Scientist: The target is a STAS/SEC14 domain-containing protein from Rufibacter.

Target sequence: MIIHSGIVTLDFDPDTEILVTEMPDVSHLAAPEVGFCLDVILDSIRGFHVEGLLLDATQSPEGAGDGANGDLARKFTEELGSTCVRKVARIGTADALGMQEAAQPQTIARPFFRDFATKPEGMRWLMDK

Starting binder sequence: SEEARKEIMRAELRGEARALLAEVREAFRRSGGRDKRLRVMIKIVELMLEVIDSPELTIPMVLRTRRAYEDIRELFREHMRAQ

Predicted complex (target, then binder):
Amino acid sequence: MIIHSGIVTLDFDPDTEILVTEMPDVSHLAAPEVGFCLDVILDSIRGFHVEGLLLDATQSPEGAGDGANGDLARKFTEELGSTCVRKVARIGTADALGMQEAAQPQTIARPFFRDFATKPEGMRWLMDK
Amino acid sequence: SEEARKEIMRAELRGEARALLAEVREAFRRSGGRDKRLRVMIKIVELMLEVIDSPELTIPMVLRTRRAYEDIRELFREHMRAQ
Repeated sequence: MIIHSGIVTLDFDPDTEILVTEMPDVSHLAAPEVGFCLDVILDSIRGFHVEGLLLDATQSPEGAGDGANGDLARKFTEELGSTCVRKVARIGTADALGMQEAAQPQTIARPFFRDFATKPEGMRWLMDK
Repeated sequence: SEEARKEIMRAELRGEARALLAEVREAFRRSGGRDKRLRVMIKIVELMLEVIDSPELTIPMVLRTRRAYEDIRELFREHMRAQ
């Protein structure tokens, strides 16, 4: 099922429970617009019982998530912990959206984040139960 | 002025988005509250209205939000034609 919001693209497959998202170049967006993209993704995760999330951030340059965008991405990452998402595949640079990888949690924190150069690589990992 | 033009654009887009929201909500109600695609469209338009009402709104933001509005309106039309 494909949903296009004009800023963020959402494609959910109920058979795999994977949500594929494509973020725009956030370096040209104001903070409310980045918040809109993240809130749409989060609502879709809750509405469709998403277990695997692919975040394609290839349109954004490195460091785009600094400042106010970094706070939004941190908050989004925290809210993922209250969902069924177990794995997040990020396509592009690790810091493109300002989302922090769970580098050294004192417990194993969900979801697990992993970076990939391409969508097919990320999808293979998300499908690996 | 640019500020006056921005406020006219904000008011026009707000009106259009509110009208679309009412249409999608009515369709959702007629589905018995079971159409998941309509539920997602409702939330997208609700969140869009938050961007439209932002005190930080700029003309580029209005233009981008208008494109998003047009995409959701077309998605809604396609969805309703398929039923």

Colleague: All structures here, and all verdicts on whether a replacement strengthens, weakens or preserves binding, are computed rather than measured.

Scientist: The first step makes V62->A and L63->E in the binder. Is that a gain or a loss for binding?

Colleague: A predicted gain, so both enter the parent sequence, the best design so far. Neither helix 3 position touches the target steadily, before or after. Nearby, binder R64 gains a hydrogen bond to the backbone of target H28. The benefit may be indirect, and neither replacement can be credited alone.

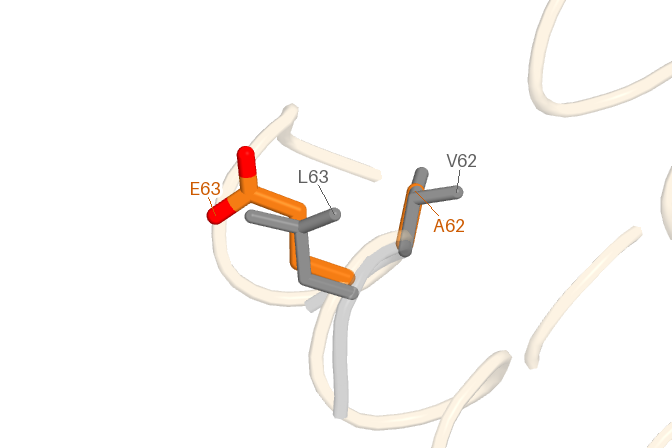
V62->A and L63->E, with old side chains gray and new ones orange; target residues, blue in close-ups, are too distant to appear here. Dashes in these pictures mark polar contacts in a single prediction; the text goes by what most predictions agree on, which may be fewer bonds.

Scientist: Could E56->D cost the binder some of its grip?

Colleague: Yes, the predicted grip loosens sharply, so E56 stays. This binder loop residue rests against target P32, whereas aspartate makes no lasting contact. The charge is the same but the side chain is one carbon shorter, which suggests that reach matters.

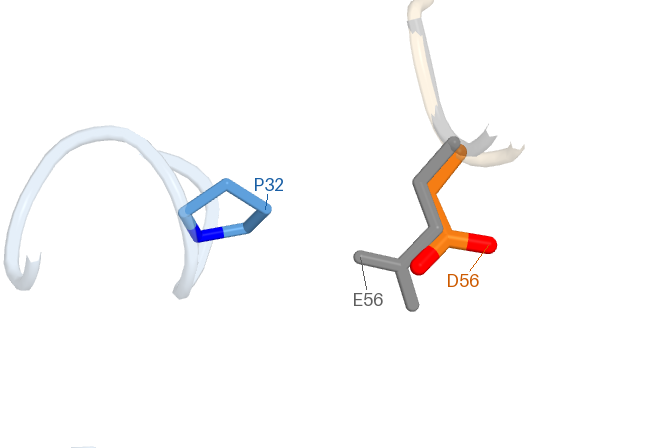
E56->D in the binder, with target P32.

Scientist: Does R64->I reduce how well the binder holds on?

Colleague: Yes, the predicted hold is greatly reduced. From helix 3, binder R64 hydrogen-bonds to the target's H28 backbone, lies against its L29 and forms a salt bridge with its E33. Isoleucine can supply neither polar interaction, which may be why the variant has no reliable placement on the target.

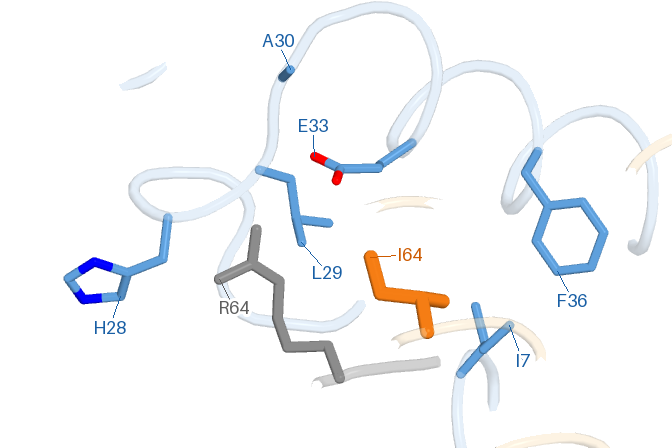
R64->I, with target I7, H28, L29, A30, E33 and F36.

Scientist: True or false: the R64->L variant binds less tightly than the parent sequence.

Colleague: True, it is predicted to bind far less tightly, and its position is uncertain. Leucine could in principle cover target L29, but it has no charge to pair with target E33. A differently branched hydrophobic side chain apparently does not solve the problem.

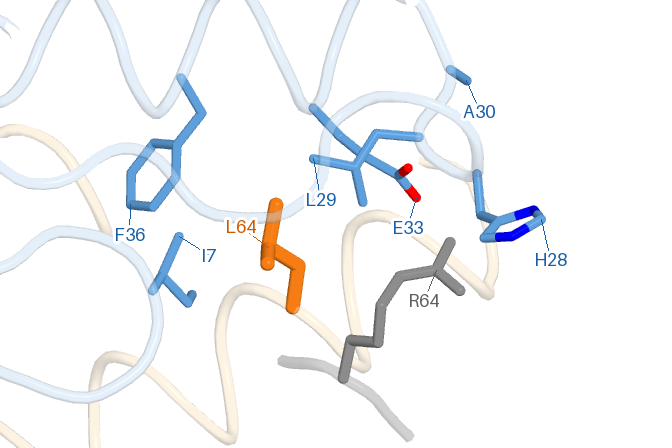
R64->L, with target I7, H28, L29, A30, E33 and F36.

Scientist: Is R64->G together with I72->T a gain or a loss?

Colleague: A large predicted loss, with no dependable model of the complex. Glycine removes the side chain that engages target H28, L29 and E33. Binder I72, also in helix 3, only grazes target H4. The earlier steps suggest that losing arginine is enough, leaving threonine's effect unknown.

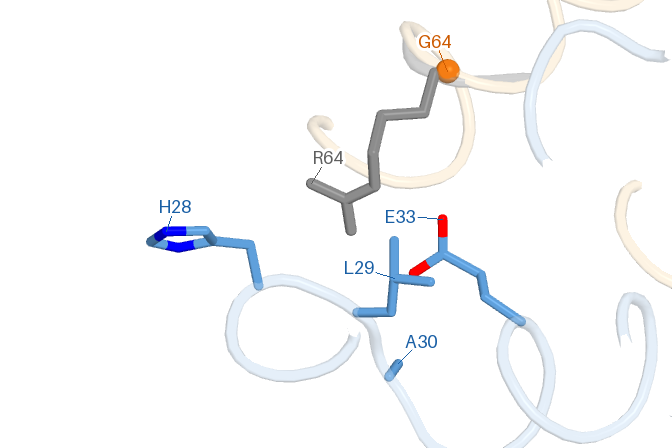
R64->G, with the variant overlaid on the parent's pose beside target H28, L29, A30 and E33.

Scientist: Could M61->H with R64->W cost some grip?

Colleague: Yes, the modelled grip loosens greatly. In the parent sequence, M61 on helix 3 nestles against target A30, P32 and E33, beside the arginine's salt bridge. Two rings may fit poorly where two flexible chains sit, but there is no trustworthy arrangement to inspect, and their effects cannot be separated.

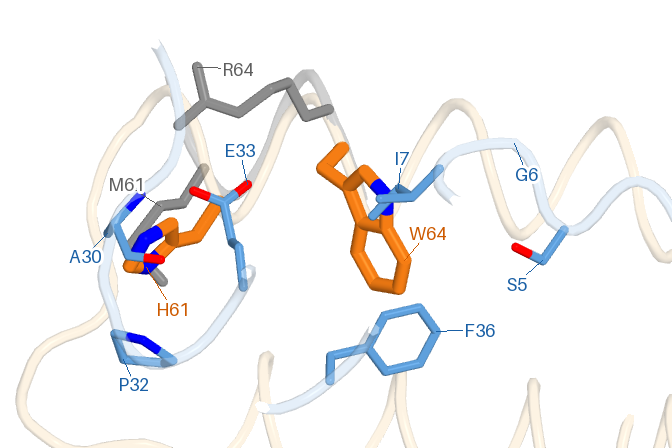
M61->H and R64->W overlaid on the parent's pose, with target residues including I7, A30, P32, E33 and F36.

Scientist: Does combining M48->Y and A68->L reduce the hold?

Colleague: Yes, the computed hold is reduced. Binder M48 in helix 2 only brushes target F36, while tyrosine leans on it and hydrogen-bonds to target H4. In helix 3, leucine keeps alanine's contacts with target G6 and I7 and adds F36.

Elsewhere, binder I44 shifts from target S5 to H4, and binder D71 and L75 pick up target S5 and H4, respectively. However, binder R39 loses its salt bridge with target D43, and binder V40 leaves target I3. The added bulk may disturb the overall fit despite the new contacts.

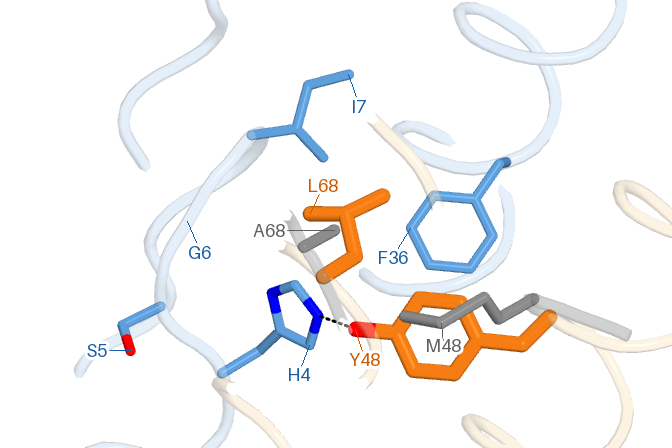
M48->Y and A68->L, with target H4, S5, G6, I7 and F36.

Scientist: True or false: the M48->E variant binds less tightly than the parent sequence.

Colleague: True, far less tightly by prediction, and no convincing complex emerges. Although methionine has little contact with target F36, replacing it would put a charge near that nonpolar ring. The cost of shielding a carboxylate from water is a plausible explanation.

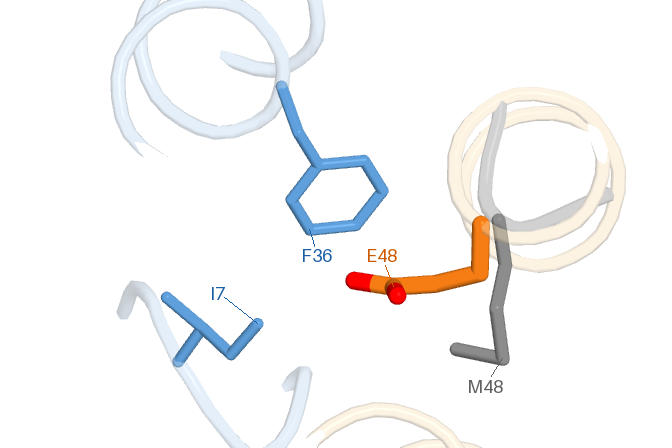
M48->E overlaid on the parent's pose, with target I7 and F36.

Scientist: Do L47->W and L75->W amount to a gain or a loss?

Colleague: A large predicted loss. Binder L47 in helix 2 fits against target F36, D39 and V40, and binder L75 in helix 3 meets target I3. Tryptophan may be too bulky at either site, but the variant cannot be placed reliably, and neither replacement is tried alone.

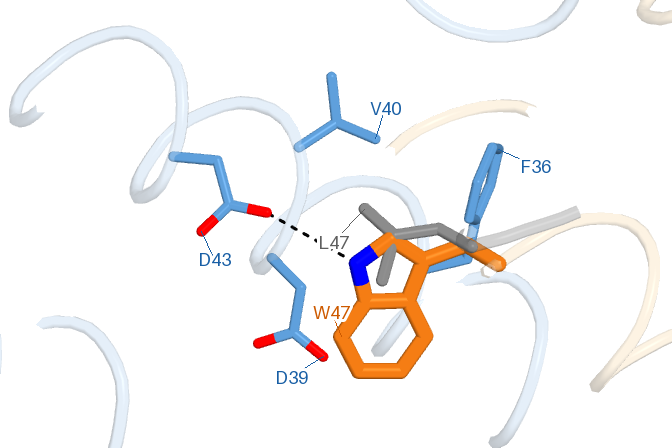
L47->W, with target F36, D39, V40 and D43.

Scientist: Could R64->Y loosen the binder's grip?

Colleague: Yes, the expected grip is much looser, with no clear binding arrangement. Tyrosine can donate a hydrogen bond, as arginine does to the backbone of target H28, but cannot make the salt bridge to target E33. A polar tip alone seems insufficient.

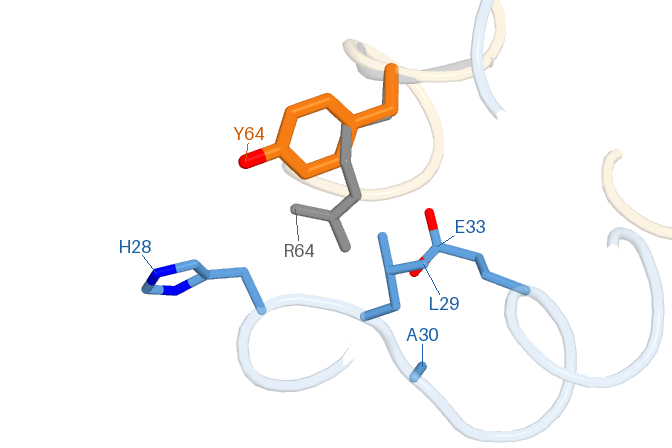
R64->Y overlaid on the parent's pose, with target H28, L29, A30 and E33.

Scientist: Does K36->G with R64->P weaken the hold?

Colleague: Yes, the predicted hold drops steeply, and the bound structure is unreliable. Glycine removes the helix 2 side chain that lies against target F48. Proline gives up arginine's interactions and may also distort helix 3. Given the other results at binder position 64, this says little about the lysine itself.

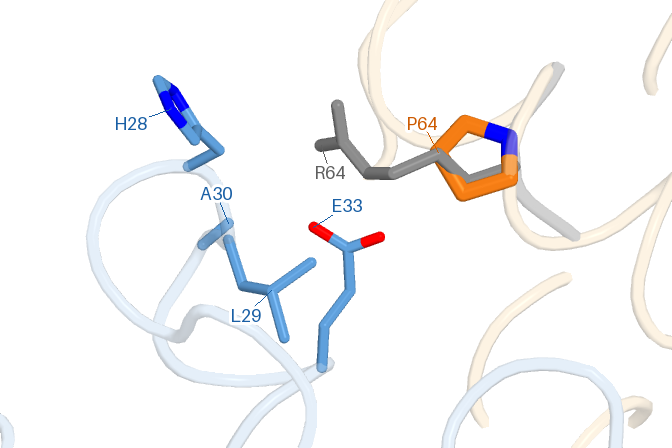
R64->P overlaid on the parent's pose, with target H28, L29, A30 and E33.

Scientist: True or false: with A68->G and D71->E, the binder binds less tightly.

Colleague: True, it is predicted to bind less tightly. Binder A68 sits against target G6 and I7, while glycine only skims target S5 and G6. A turn along helix 3, glutamate keeps aspartate's contact with target G6 and adds a hydrogen bond to its backbone. Binder M48 and L75 also settle against target F36 and H4, respectively. These contacts do not readily explain the decline.

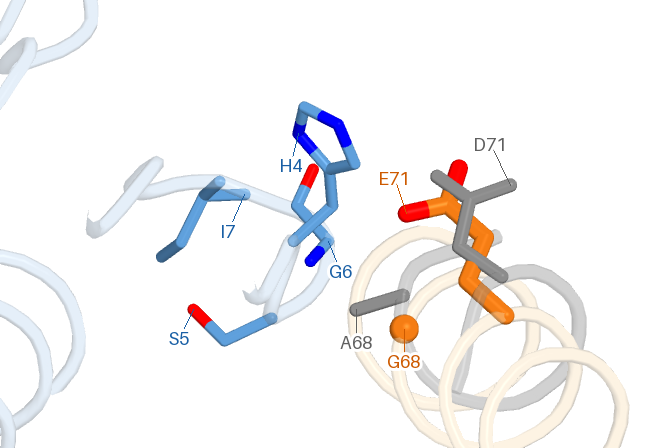
A68->G and D71->E, with target H4, S5, G6 and I7.

Scientist: Is R37->I a gain or a loss?

Colleague: Seemingly neither; the prediction is a wash, and the parent sequence stands. Binder R37 in helix 2 touches target M1 and I3 and hydrogen-bonds to the backbone of target I2. Isoleucine keeps only the M1 contact, so that hydrogen bond appears dispensable.

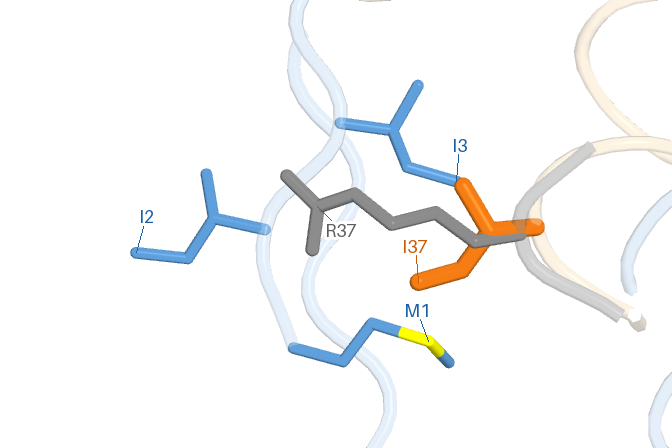
R37->I, with target M1, I2 and I3.

Scientist: Could M48->K cost some grip?

Colleague: Yes, the computed grip loosens drastically. The binder sits differently, and lysine has no stable target contact where methionine lightly touches target F36. Since glutamate also fares badly, this position seems to tolerate charge of either sign poorly.

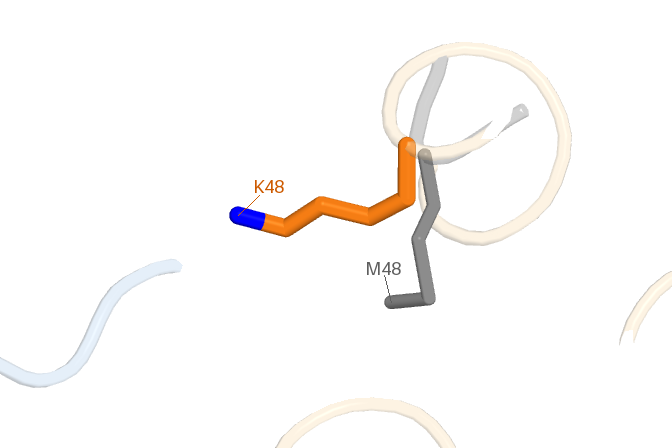
M48->K, with the old binder overlaid on the new pose and no target residue near enough to draw.

Scientist: Does A68->G alone reduce the hold?

Colleague: No, the predicted hold is about the same, and alanine stays. Glycine trades contact with target G6 and I7 for a faint touch on S5. Binder M48 closes on target F36 and binder D71 hydrogen-bonds to the target's G6 backbone, while binder R64 loses its bond to target H28. These changes may cancel out. The result points to D71->E as the burden in the earlier pair, at least alongside glycine.

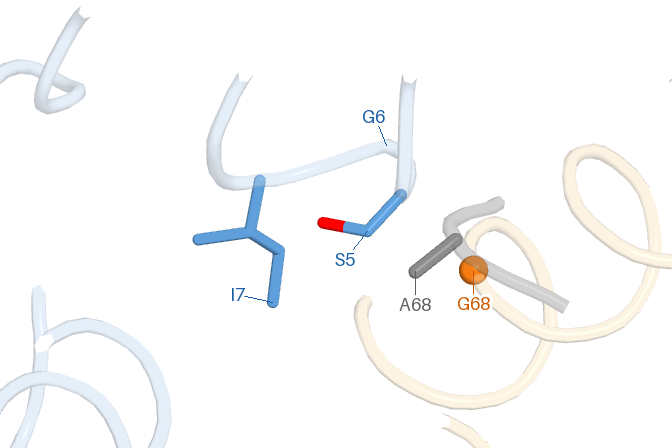
A68->G, with target S5, G6 and I7.

Scientist: True or false: the R37->F variant binds less tightly than the parent sequence.

Colleague: False; it is predicted to bind more tightly, and F37 joins the parent sequence. The ring keeps arginine's contact with target I3 but gives up target M1 and the hydrogen bond to I2. Binder V40 moves from target I3 to S44 and G47, and binder L75 gains target H4. Meanwhile, binder R39 loses its salt bridge to target D43, and binder I44 leaves target S5.

Since isoleucine brings no gain, hydrophobicity alone is an unlikely explanation. A broad, flat ring may fit better against the target's first strand.

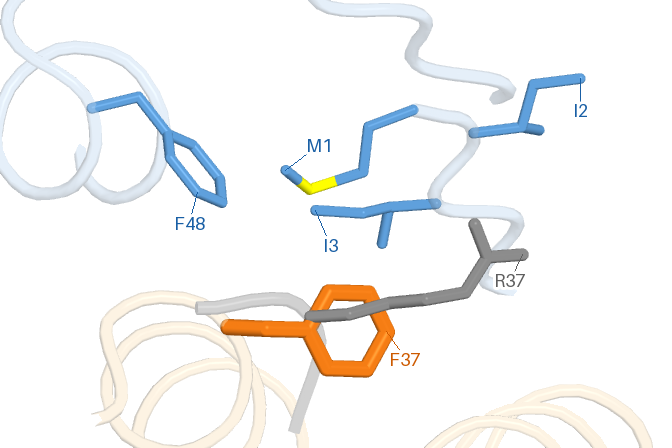
R37->F, with target M1, I2, I3 and F48.

Scientist: Is E56->P with I72->F a gain or a loss?

Colleague: A large predicted loss. Proline gives up glutamate's contact with target P32. Binder S54 now meets that residue, while binder M61 leaves it and gains target A30. Binder I72 grazes target H4 and S5, phenylalanine grazes only H4, and binder L75 loses its own H4 contact. The earlier E56->D result makes the loop replacement a suspect, though this step does not isolate it.

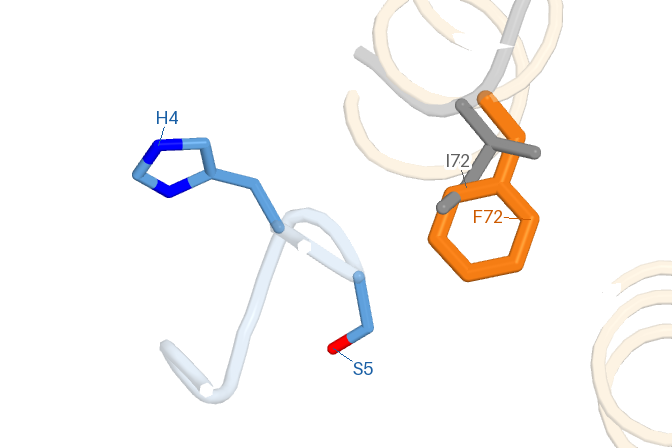
I72->F, with target H4 and S5.

Scientist: Could M61->L cost the binder some grip?

Colleague: Yes, the modelled grip loosens greatly, and the binder finds no credible placement. Its M61 lies against target P32 and E33 in the parent sequence. Leucine is also hydrophobic, but shorter and branched, so this patch may need methionine's slender, flexible shape.

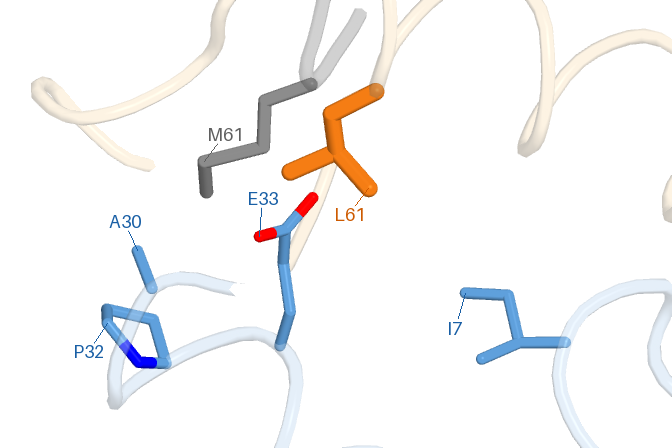
M61->L, with target I7, A30, P32 and E33.

Scientist: Does I72->Q reduce the hold?

Colleague: No, the predicted hold becomes firmer, and the replacement is kept. Where isoleucine only skims target H4 and S5, glutamine hydrogen-bonds to target H4 and the backbone of target I3. Binder R64 and A68 also gain contact with target I7, and binder D71 hydrogen-bonds to target S5. An amide can both donate and accept hydrogen bonds, which probably suits this strand's polar groups.

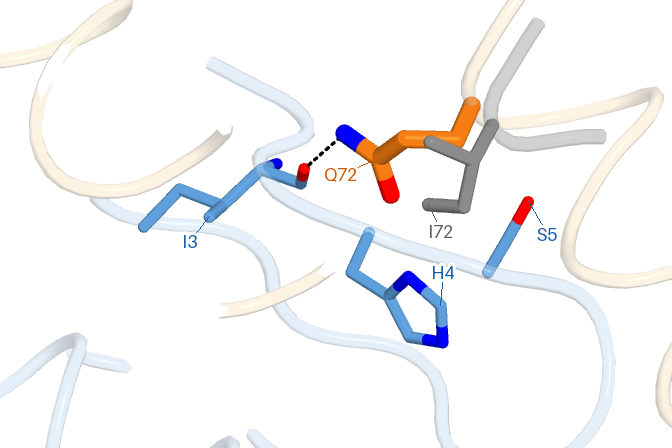
I72->Q, with target I3, H4 and S5.

Scientist: Which design comes out best overall?

Colleague: The one carrying R37->F, V62->A, L63->E and I72->Q. It is predicted to bind far better than the starting design, and its interface is modelled with confidence.

Final binder sequence: SEEARKEIMRAELRGEARALLAEVREAFRRSGGRDKFLRVMIKIVELMLEVIDSPELTIPMAERTRRAYEDQRELFREHMRAQ

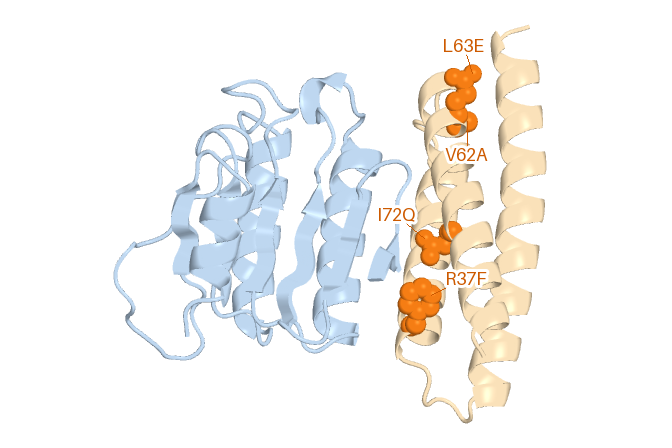
The whole final complex, with the target pale blue, the binder pale orange and side chains that differ from the start as orange spheres.

Scientist: What does this target want from a binder?

Colleague: Around target L29 to E33, the predictions favor three binder residues: R64 for the salt bridge to target E33, a flexible M61 against target A30, P32 and E33, and E56 with the length to reach target P32.

Along the target's first strand and the following loop, they favor a hydrogen-bonding glutamine at binder position 72, a small residue at 68 and probably aspartate over glutamate at 71. At binder position 37 they favor an aromatic ring, which meets target M1 and F48 in the final model.

Binder L47, M48 and V51 form a nonpolar surface against target F36, with binder V40, I44 and L75 extending the interface, although of these only M48 is varied alone. Away from direct contact, binder A62 and E63 are favored as a pair.

The predictions argue against replacing the binder's R64, shortening E56, using leucine at 61 or placing a charge at 48. They also disfavor the bulky pairs tried at binder positions 47 and 75 and at 48 and 68, even though the latter makes new contacts.